The target was a DUF3106 domain-containing protein from Stenotrophomonas.

Target sequence: MGALGLNIPACAWEQLSEAQRESLLAPLRDRWNSADAGQRQRMLSHGQRWQTMSPEERDKARRGLRRFEHMSPEQREQARALFGQMRELPPAQRDALRERWSQMTPEQRKDWVRDNPPPAKPR

Starting minibinder: MSEEEKEELLSDLGDLARPMVEILKENGGSENLTEEDFKRAAAEAVEEGISDPDDLIDAVIKKLLRA

Here is the predicted structure of the unmutated complex.
Amino acid sequence: MGALGLNIPACAWEQLSEAQRESLLAPLRDRWNSADAGQRQRMLSHGQRWQTMSPEERDKARRGLRRFEHMSPEQREQARALFGQMRELPPAQRDALRERWSQMTPEQRKDWVRDNPPPAKPR
Amino acid sequence: MSEEEKEELLSDLGDLARPMVEILKENGGSENLTEEDFKRAAAEAVEEGISDPDDLIDAVIKKLLRA
Repeated sequence: MGALGLNIPACAWEQLSEAQRESLLAPLRDRWNSADAGQRQRMLSHGQRWQTMSPEERDKARRGLRRFEHMSPEQREQARALFGQMRELPPAQRDALRERWSQMTPEQRKDWVRDNPPPAKPR
Repeated sequence: MSEEEKEELLSDLGDLARPMVEILKENGGSENLTEEDFKRAAAEAVEEGISDPDDLIDAVIKKLLRA
């Protein structure tokens, strides 16, 4: 697939070639064939729910927002600490922090936030 | 808020997008959430004049939920 800034098609699904459609569908077919019965039932249930959704609901589900719950207090503190650090770091160090964060366990993230607390501001 | 301050906030929020998406995906319901979704919501919040970091994060999350 072309990455951001490459040949991103501006065509609808129906305008794609059969080969292009098959290439996009193959990973889903493989997921189905490797799934157990419970996973398959969930996949079918998601598809059926999609078909009954309003346009607004589909937009939320497409972005994952329908299932999104509010951030927990801990997640909010992590976000605040990260934002505080990103504002202070030069670009190369921001890149390094993003990579480190992706590799941290939950406990490592708690330790990092303790060592790099957000600015003092009550909720 | 000056245009320079808005640009700095948007740059900072843009760099926050990936870890924020990762945090939000921990809840299991944000599979389709993208960095572009976060950046779009951040631009809207900054244009509304929100500059406090906690208020910005709250506003961005609320916009992502509104869809």

Every structure and every verdict on binding here was predicted by computation, and none was measured.

## Variant 1: D37L

We began in the binder's second helix, where Asp37 had no lasting contact with the target. With D37L, predicted binding came out far weaker than for the starting design, which remained the incumbent. The variant could not be placed on the target with confidence. No lost contact explained this, though trading a charge for a greasy side chain may have unsettled the binder itself.

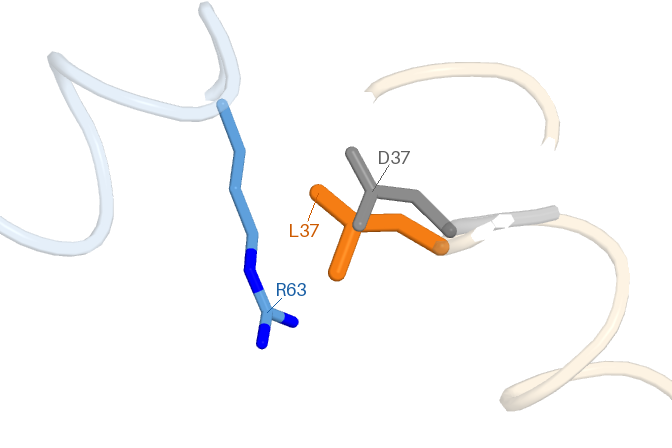
D37L overlaid on the earlier pose, with the old side chain in gray, the new one in orange and target Arg63 in blue. Here and below, any dashes link polar atoms that lie close in one sampled model; the description keeps to bonds found in a majority of the models.

## Variant 2: E22T

In the binder's first helix, Glu22 rested against target Ser102 and hydrogen-bonded to it. The modelled grip of the E22T variant loosened sharply, and the change was dropped. No reliable binding arrangement emerged. Threonine was probably too short to reach the serine, and its branching next to the backbone tends to suit helices poorly.

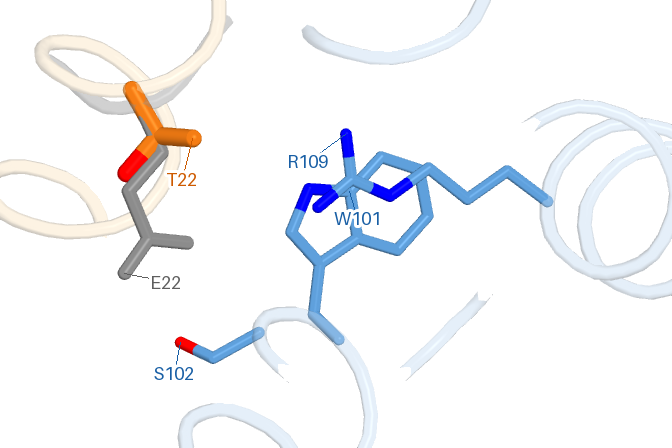
E22T overlaid on the earlier pose, beside target Trp101, Ser102 and Arg109.

## Variant 3: K62I

Next came Lys62 in the binder's third helix, which had no regular partner on the target. The K62I variant was predicted to associate more readily than the incumbent, and took its place.

Ile62 settled against target Gly64, Leu65 and Phe68, and the binder shifted position. Its Asp58 now met target Phe68, its Arg66 met target Ala61, and its own Leu65 made a backbone hydrogen bond with target Arg67. A compact hydrocarbon likely suited this nonpolar patch better than a charged lysine had.

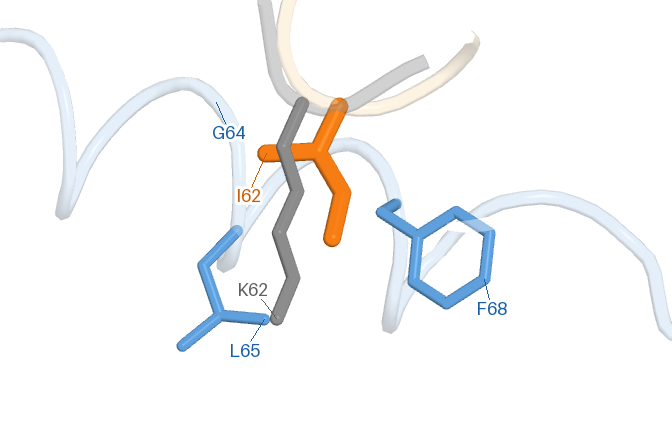
K62I with target Gly64, Leu65 and Phe68, the old binder overlaid on the new pose.

## Variant 4: N32F

Asn32, in a binder loop, had touched target Arg63 in the starting design but had no steady partner in the incumbent. With N32F in place, the target was predicted to be engaged far worse, so asparagine stayed. The modelling found no convincing complex, and the contacts offered no explanation. Perhaps the loop needed a backbone shape that asparagine adopts more easily.

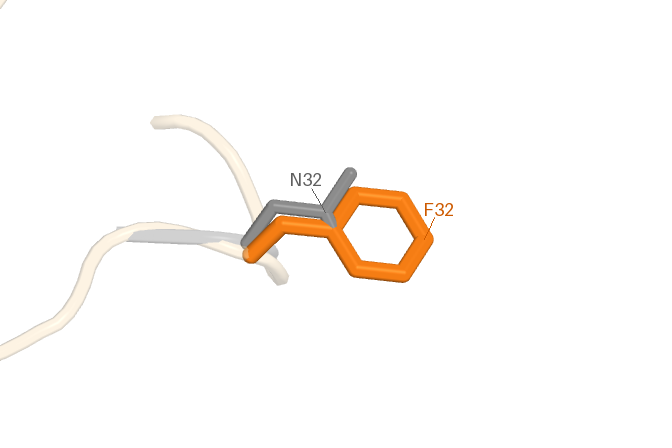
N32F, with no target residue near enough to be drawn.

## Variant 5: D54N

Back on the third helix, binder Asp54 lay against target Arg80. D54N seemed to enhance predicted affinity, and it joined K62I in the incumbent.

Asn54 kept the Arg80 contact and added a hydrogen bond to the backbone of target Pro119, while binder Ile57 came to rest on target Ala79 and Arg80. Notice how small the chemical step was. An amide can donate a hydrogen bond to a backbone carbonyl, which a charged carboxylate cannot, and that plausibly made the difference.

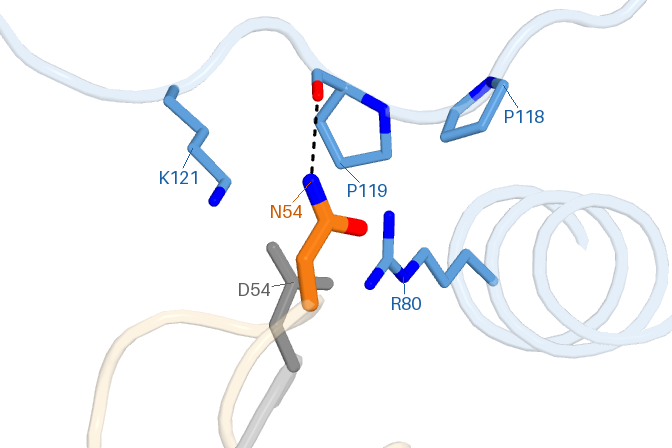
D54N among target Arg80, Pro118, Pro119 and Lys121.

## Variant 6: I62L

Binder Ile62, now sitting on target Leu65 and Phe68, was exchanged for its isomer. With I62L, computed binding came out weaker than for the incumbent, and isoleucine was retained. Leucine touched the same residues, and binder Asp12 picked up target Phe83, but binder Arg66 lost target Lys60. The position of the side chain's branch may have governed how this end of the helix was seated.

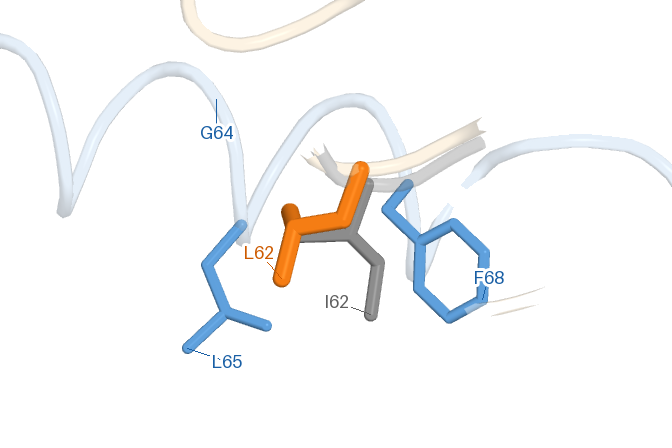
I62L beside target Gly64, Leu65 and Phe68.

## Variant 7: L16M

On the binder's first helix, Leu16 nestled against target Leu82 and Phe83. The predicted grip of the L16M variant neither tightened nor loosened appreciably, so the incumbent stood. Methionine kept those partners and reached target Met86. Elsewhere, binder Asp12 gained target Phe83, while binder Pro19 lost target Trp101. The gains and the loss may simply have cancelled.

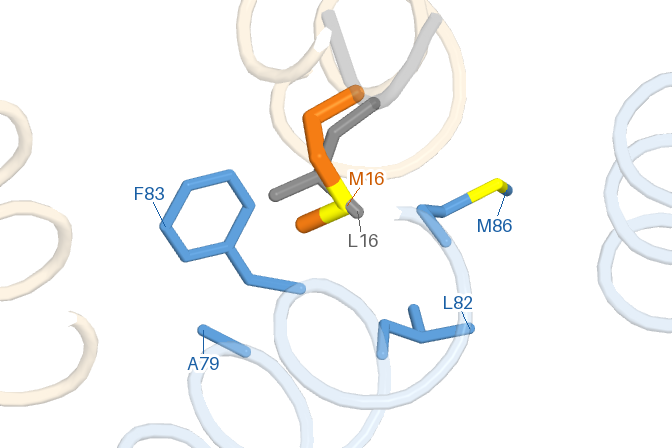
L16M with target Ala79, Leu82, Phe83 and Met86.

## Variant 8: P53A

Pro53, at the start of the binder's third helix, also leaned on target Phe83. The P53A variant was expected to associate about as readily as the incumbent, and was not carried forward. Alanine made the same contact, which suggested that a small nonpolar side chain was enough here, with or without proline's ring.

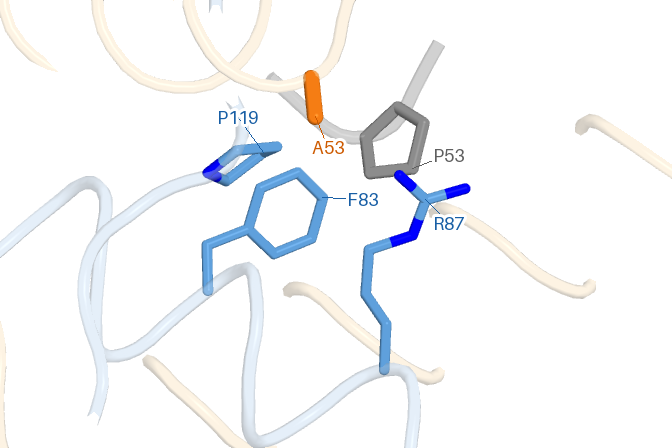
P53A near target Phe83, Arg87 and Pro119.

## Variant 9: I62Y

We returned to binder Ile62 and its seat on target Leu65 and Phe68. With I62Y in place, the target was engaged worse in the prediction, and isoleucine stayed.

Tyrosine covered target Gly64, Leu65 and Phe68 and hydrogen-bonded to the backbone of target Ala61, while binder Asp12 gained target Phe83. Yet binder Arg66 came away from target Lys60 and Ala61. Like leucine, tyrosine apparently disturbed the fit at the helix's end, and a new hydrogen bond did not make up for it.

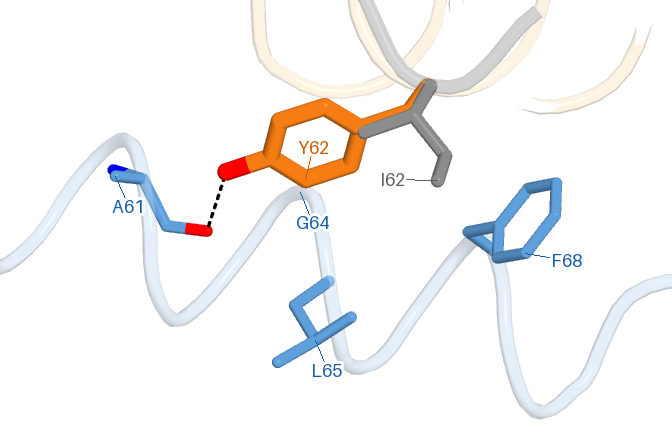
I62Y with target Ala61, Gly64, Leu65 and Phe68.

## Variant 10: D58G

One helical turn earlier, binder Asp58 touched target Phe68 and formed a salt bridge with target Arg80. D58G seemed to diminish predicted affinity severely, and was discarded. No trustworthy placement on the target remained. Glycine removed the side chain behind those interactions and also made the backbone more flexible within a helix, and either effect could have been responsible.

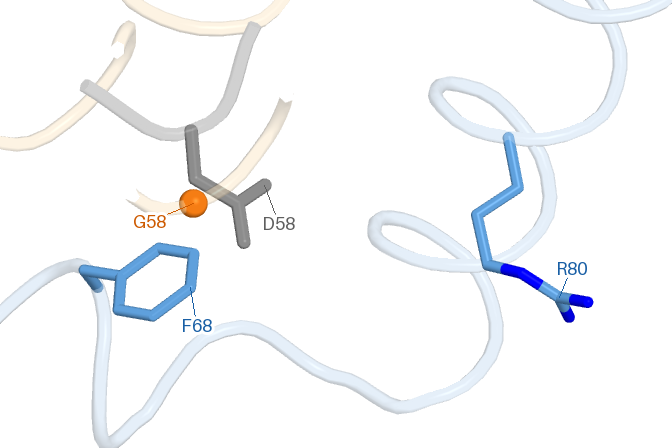
D58G with target Phe68 and Arg80.

## Variant 11: M20V

Met20, in the binder's first helix, pressed on target Ala79. With M20V, predicted binding came out stronger than for the incumbent, and the change was kept alongside K62I and D54N.

Valine itself only grazed Ala79, but binder Leu16, a turn away, now reached target Met86. The likely lesson was that shortening one side chain can let a neighbour fit more closely.

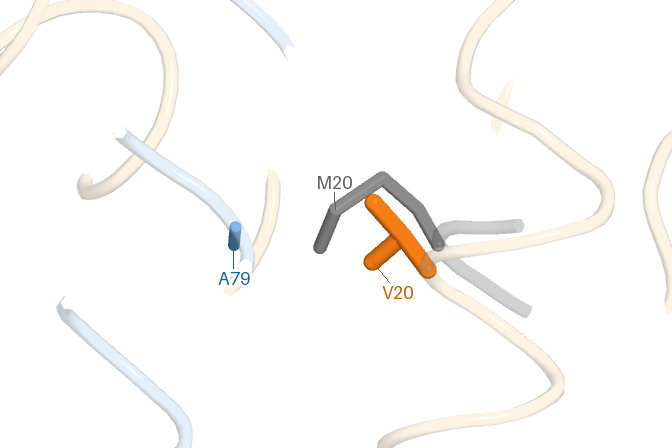
M20V beside target Ala79.

## Variant 12: L16M

L16M came up again in this new setting, where binder Leu16 already touched target Leu82, Phe83 and Met86. The variant's computed grip was about as tight as the incumbent's, and leucine stayed. Methionine had the same partners. Binder Asp12 met target Phe83, binder Asp15 leaned on target Arg98 and binder Arg18 hydrogen-bonded to target Ser102, but binder Pro19 again lost target Trp101. It looked like another even trade.

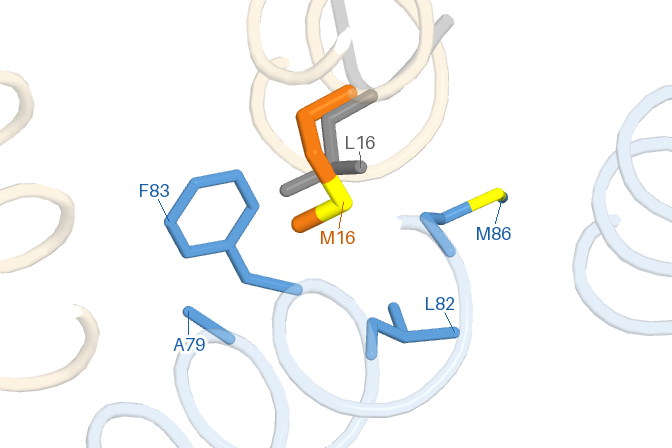
L16M amid target Ala79, Leu82, Phe83 and Met86.

## Variant 13: P19I

Binder Pro19 itself, within the first helix, lay against target Arg98 and Trp101. The P19I variant was predicted to associate far less readily than the incumbent, and was set aside. There was no dependable complex to inspect. Proline tends to bend a helix, so it may have shaped this one to the target, or isoleucine may have been too bulky beside the tryptophan.

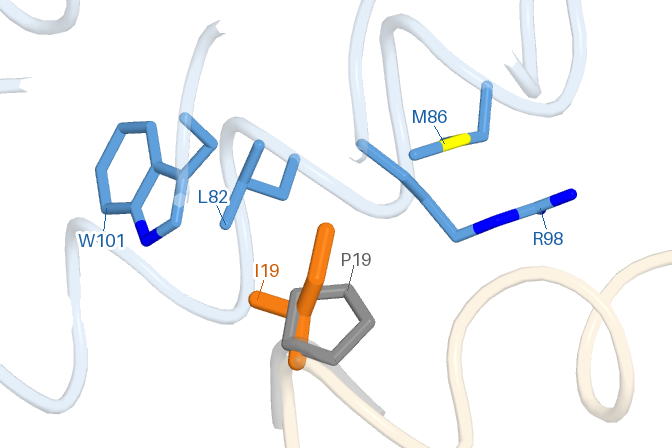
P19I with target Leu82, Met86, Arg98 and Trp101.

## Variant 14: L65E

Near the end of the third helix, the binder's Leu65 rested on target Arg67 and Phe68, with a backbone hydrogen bond to that arginine. With L65E in place, modelled engagement was far worse, and the incumbent held.

The binder moved. Glu65 formed hydrogen bonds with target His70 and the backbones of target Phe68 and Met71, plus a salt bridge with target Arg76. Despite further new contacts elsewhere, binder Leu16, Ile23 and Asp58 lost target Met86, Gln78 and Phe68, respectively. The charge probably found polar partners at the expense of a better nonpolar fit.

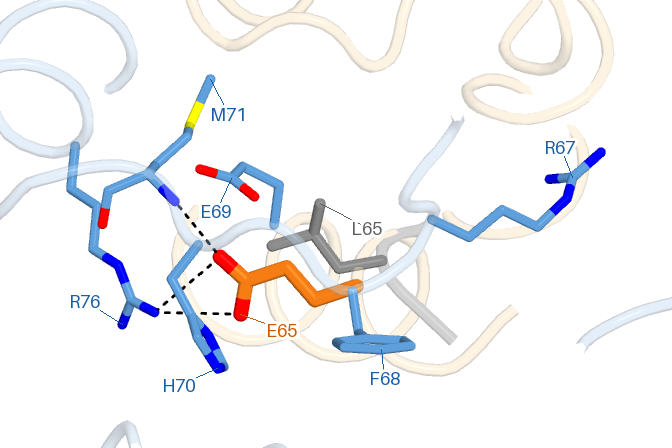
L65E with target Arg67, Phe68, His70, Met71 and Arg76, the old binder overlaid on the new pose.

## Variant 15: N54D

Binder Asn54 touched target Arg80 and hydrogen-bonded to the backbone of target Pro119. N54D, which restored the original residue, seemed to diminish computed affinity, so asparagine remained. Aspartate kept Arg80 but lost the hydrogen bond, although binder Arg18 and Glu22 gained contacts with target Ser102. This reversal supported the idea that the position benefited from a hydrogen-bond donor.

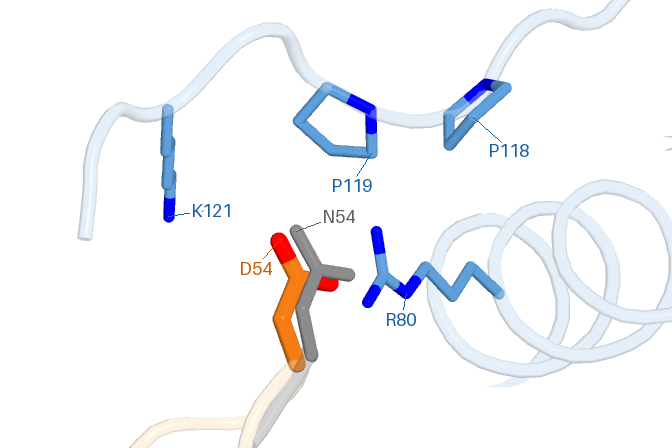
N54D among target Arg80, Pro118, Pro119 and Lys121.

## Variant 16: D55Q

Next door, binder Asp55 formed salt bridges with target Arg42 and Lys121. With D55Q, predicted binding came out about equal to that of the incumbent, which was kept. Glutamine gave up the bridges and merely brushed Lys121. Those charge pairs apparently added little, as often happens when water competes for them.

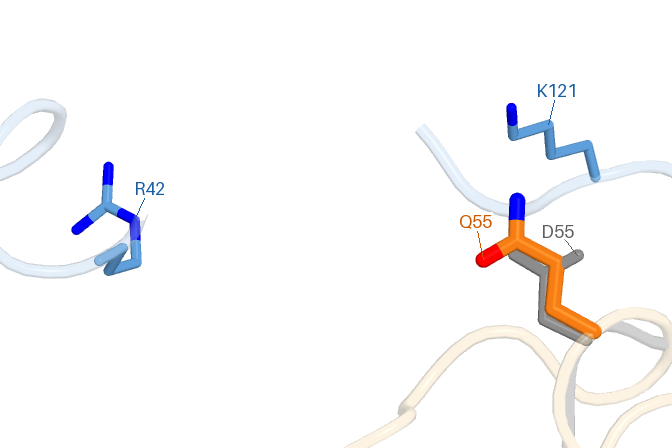
D55Q with target Arg42 and Lys121.

## Variant 17: I23Q

In the first helix, binder Ile23 fitted against target Gln75, Gln78 and Trp101, with a backbone hydrogen bond to Gln75. The predicted grip of the I23Q variant loosened, and the change was rejected. Glutamine offered only a hydrogen bond to the Gln75 backbone. Binder Asp12 gained target Phe83, but binder Asp15 and Pro19 no longer lay against target Arg94 and Trp101, respectively. Isoleucine's nonpolar bulk had probably helped seat this stretch of helix.

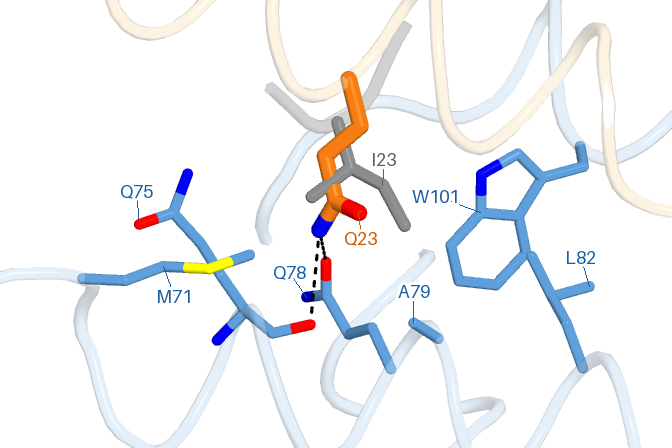
I23Q with target Met71, Gln75, Gln78, Ala79, Leu82 and Trp101.

## What the predictions favored

The best design overall carried K62I+D54N+M20V. It was predicted to bind far better than the starting design, with a confidently modelled interface.

Final sequence: MSEEEKEELLSDLGDLARPVVEILKENGGSENLTEEDFKRAAAEAVEEGISDPNDLIDAVIIKLLRA

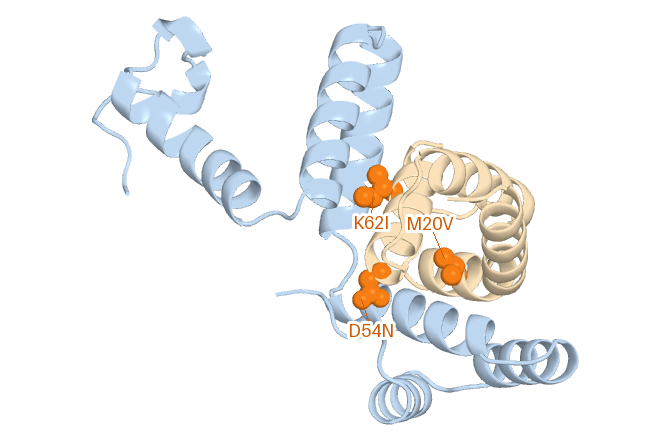
The whole final complex, with the target in pale blue, the binder in pale orange and side chains that differ from the start as orange spheres.

So what did this target want? The predictions favored a nonpolar face built from the binder's first and third helices. Binder Leu13, Leu16, Pro53, Leu56 and Ile57 gathered around target Phe83, binder Pro19 and Ile23 met target Trp101, and binder Ile61, Ile62 and Leu65 covered target Phe68. Shape counted within that face: isoleucine did better than leucine, tyrosine or lysine at binder position 62, and valine did better than methionine at 20. Methionine at 16 and alanine at 53 were tolerated.

Around that face, the predictions favored asparagine at binder position 54 as a donor to the backbone of target Pro119, aspartate at 58 facing target Arg80, and glutamate at 22 reaching target Ser102. The charge at 55 appeared dispensable. The changes to avoid in the binder were polar replacements such as glutamine at 23 or glutamate at 65, isoleucine at 19, threonine at 22 and glycine at 58. The same went for phenylalanine at 32 and leucine at 37, even though the residues they replaced had no steady hold on the target.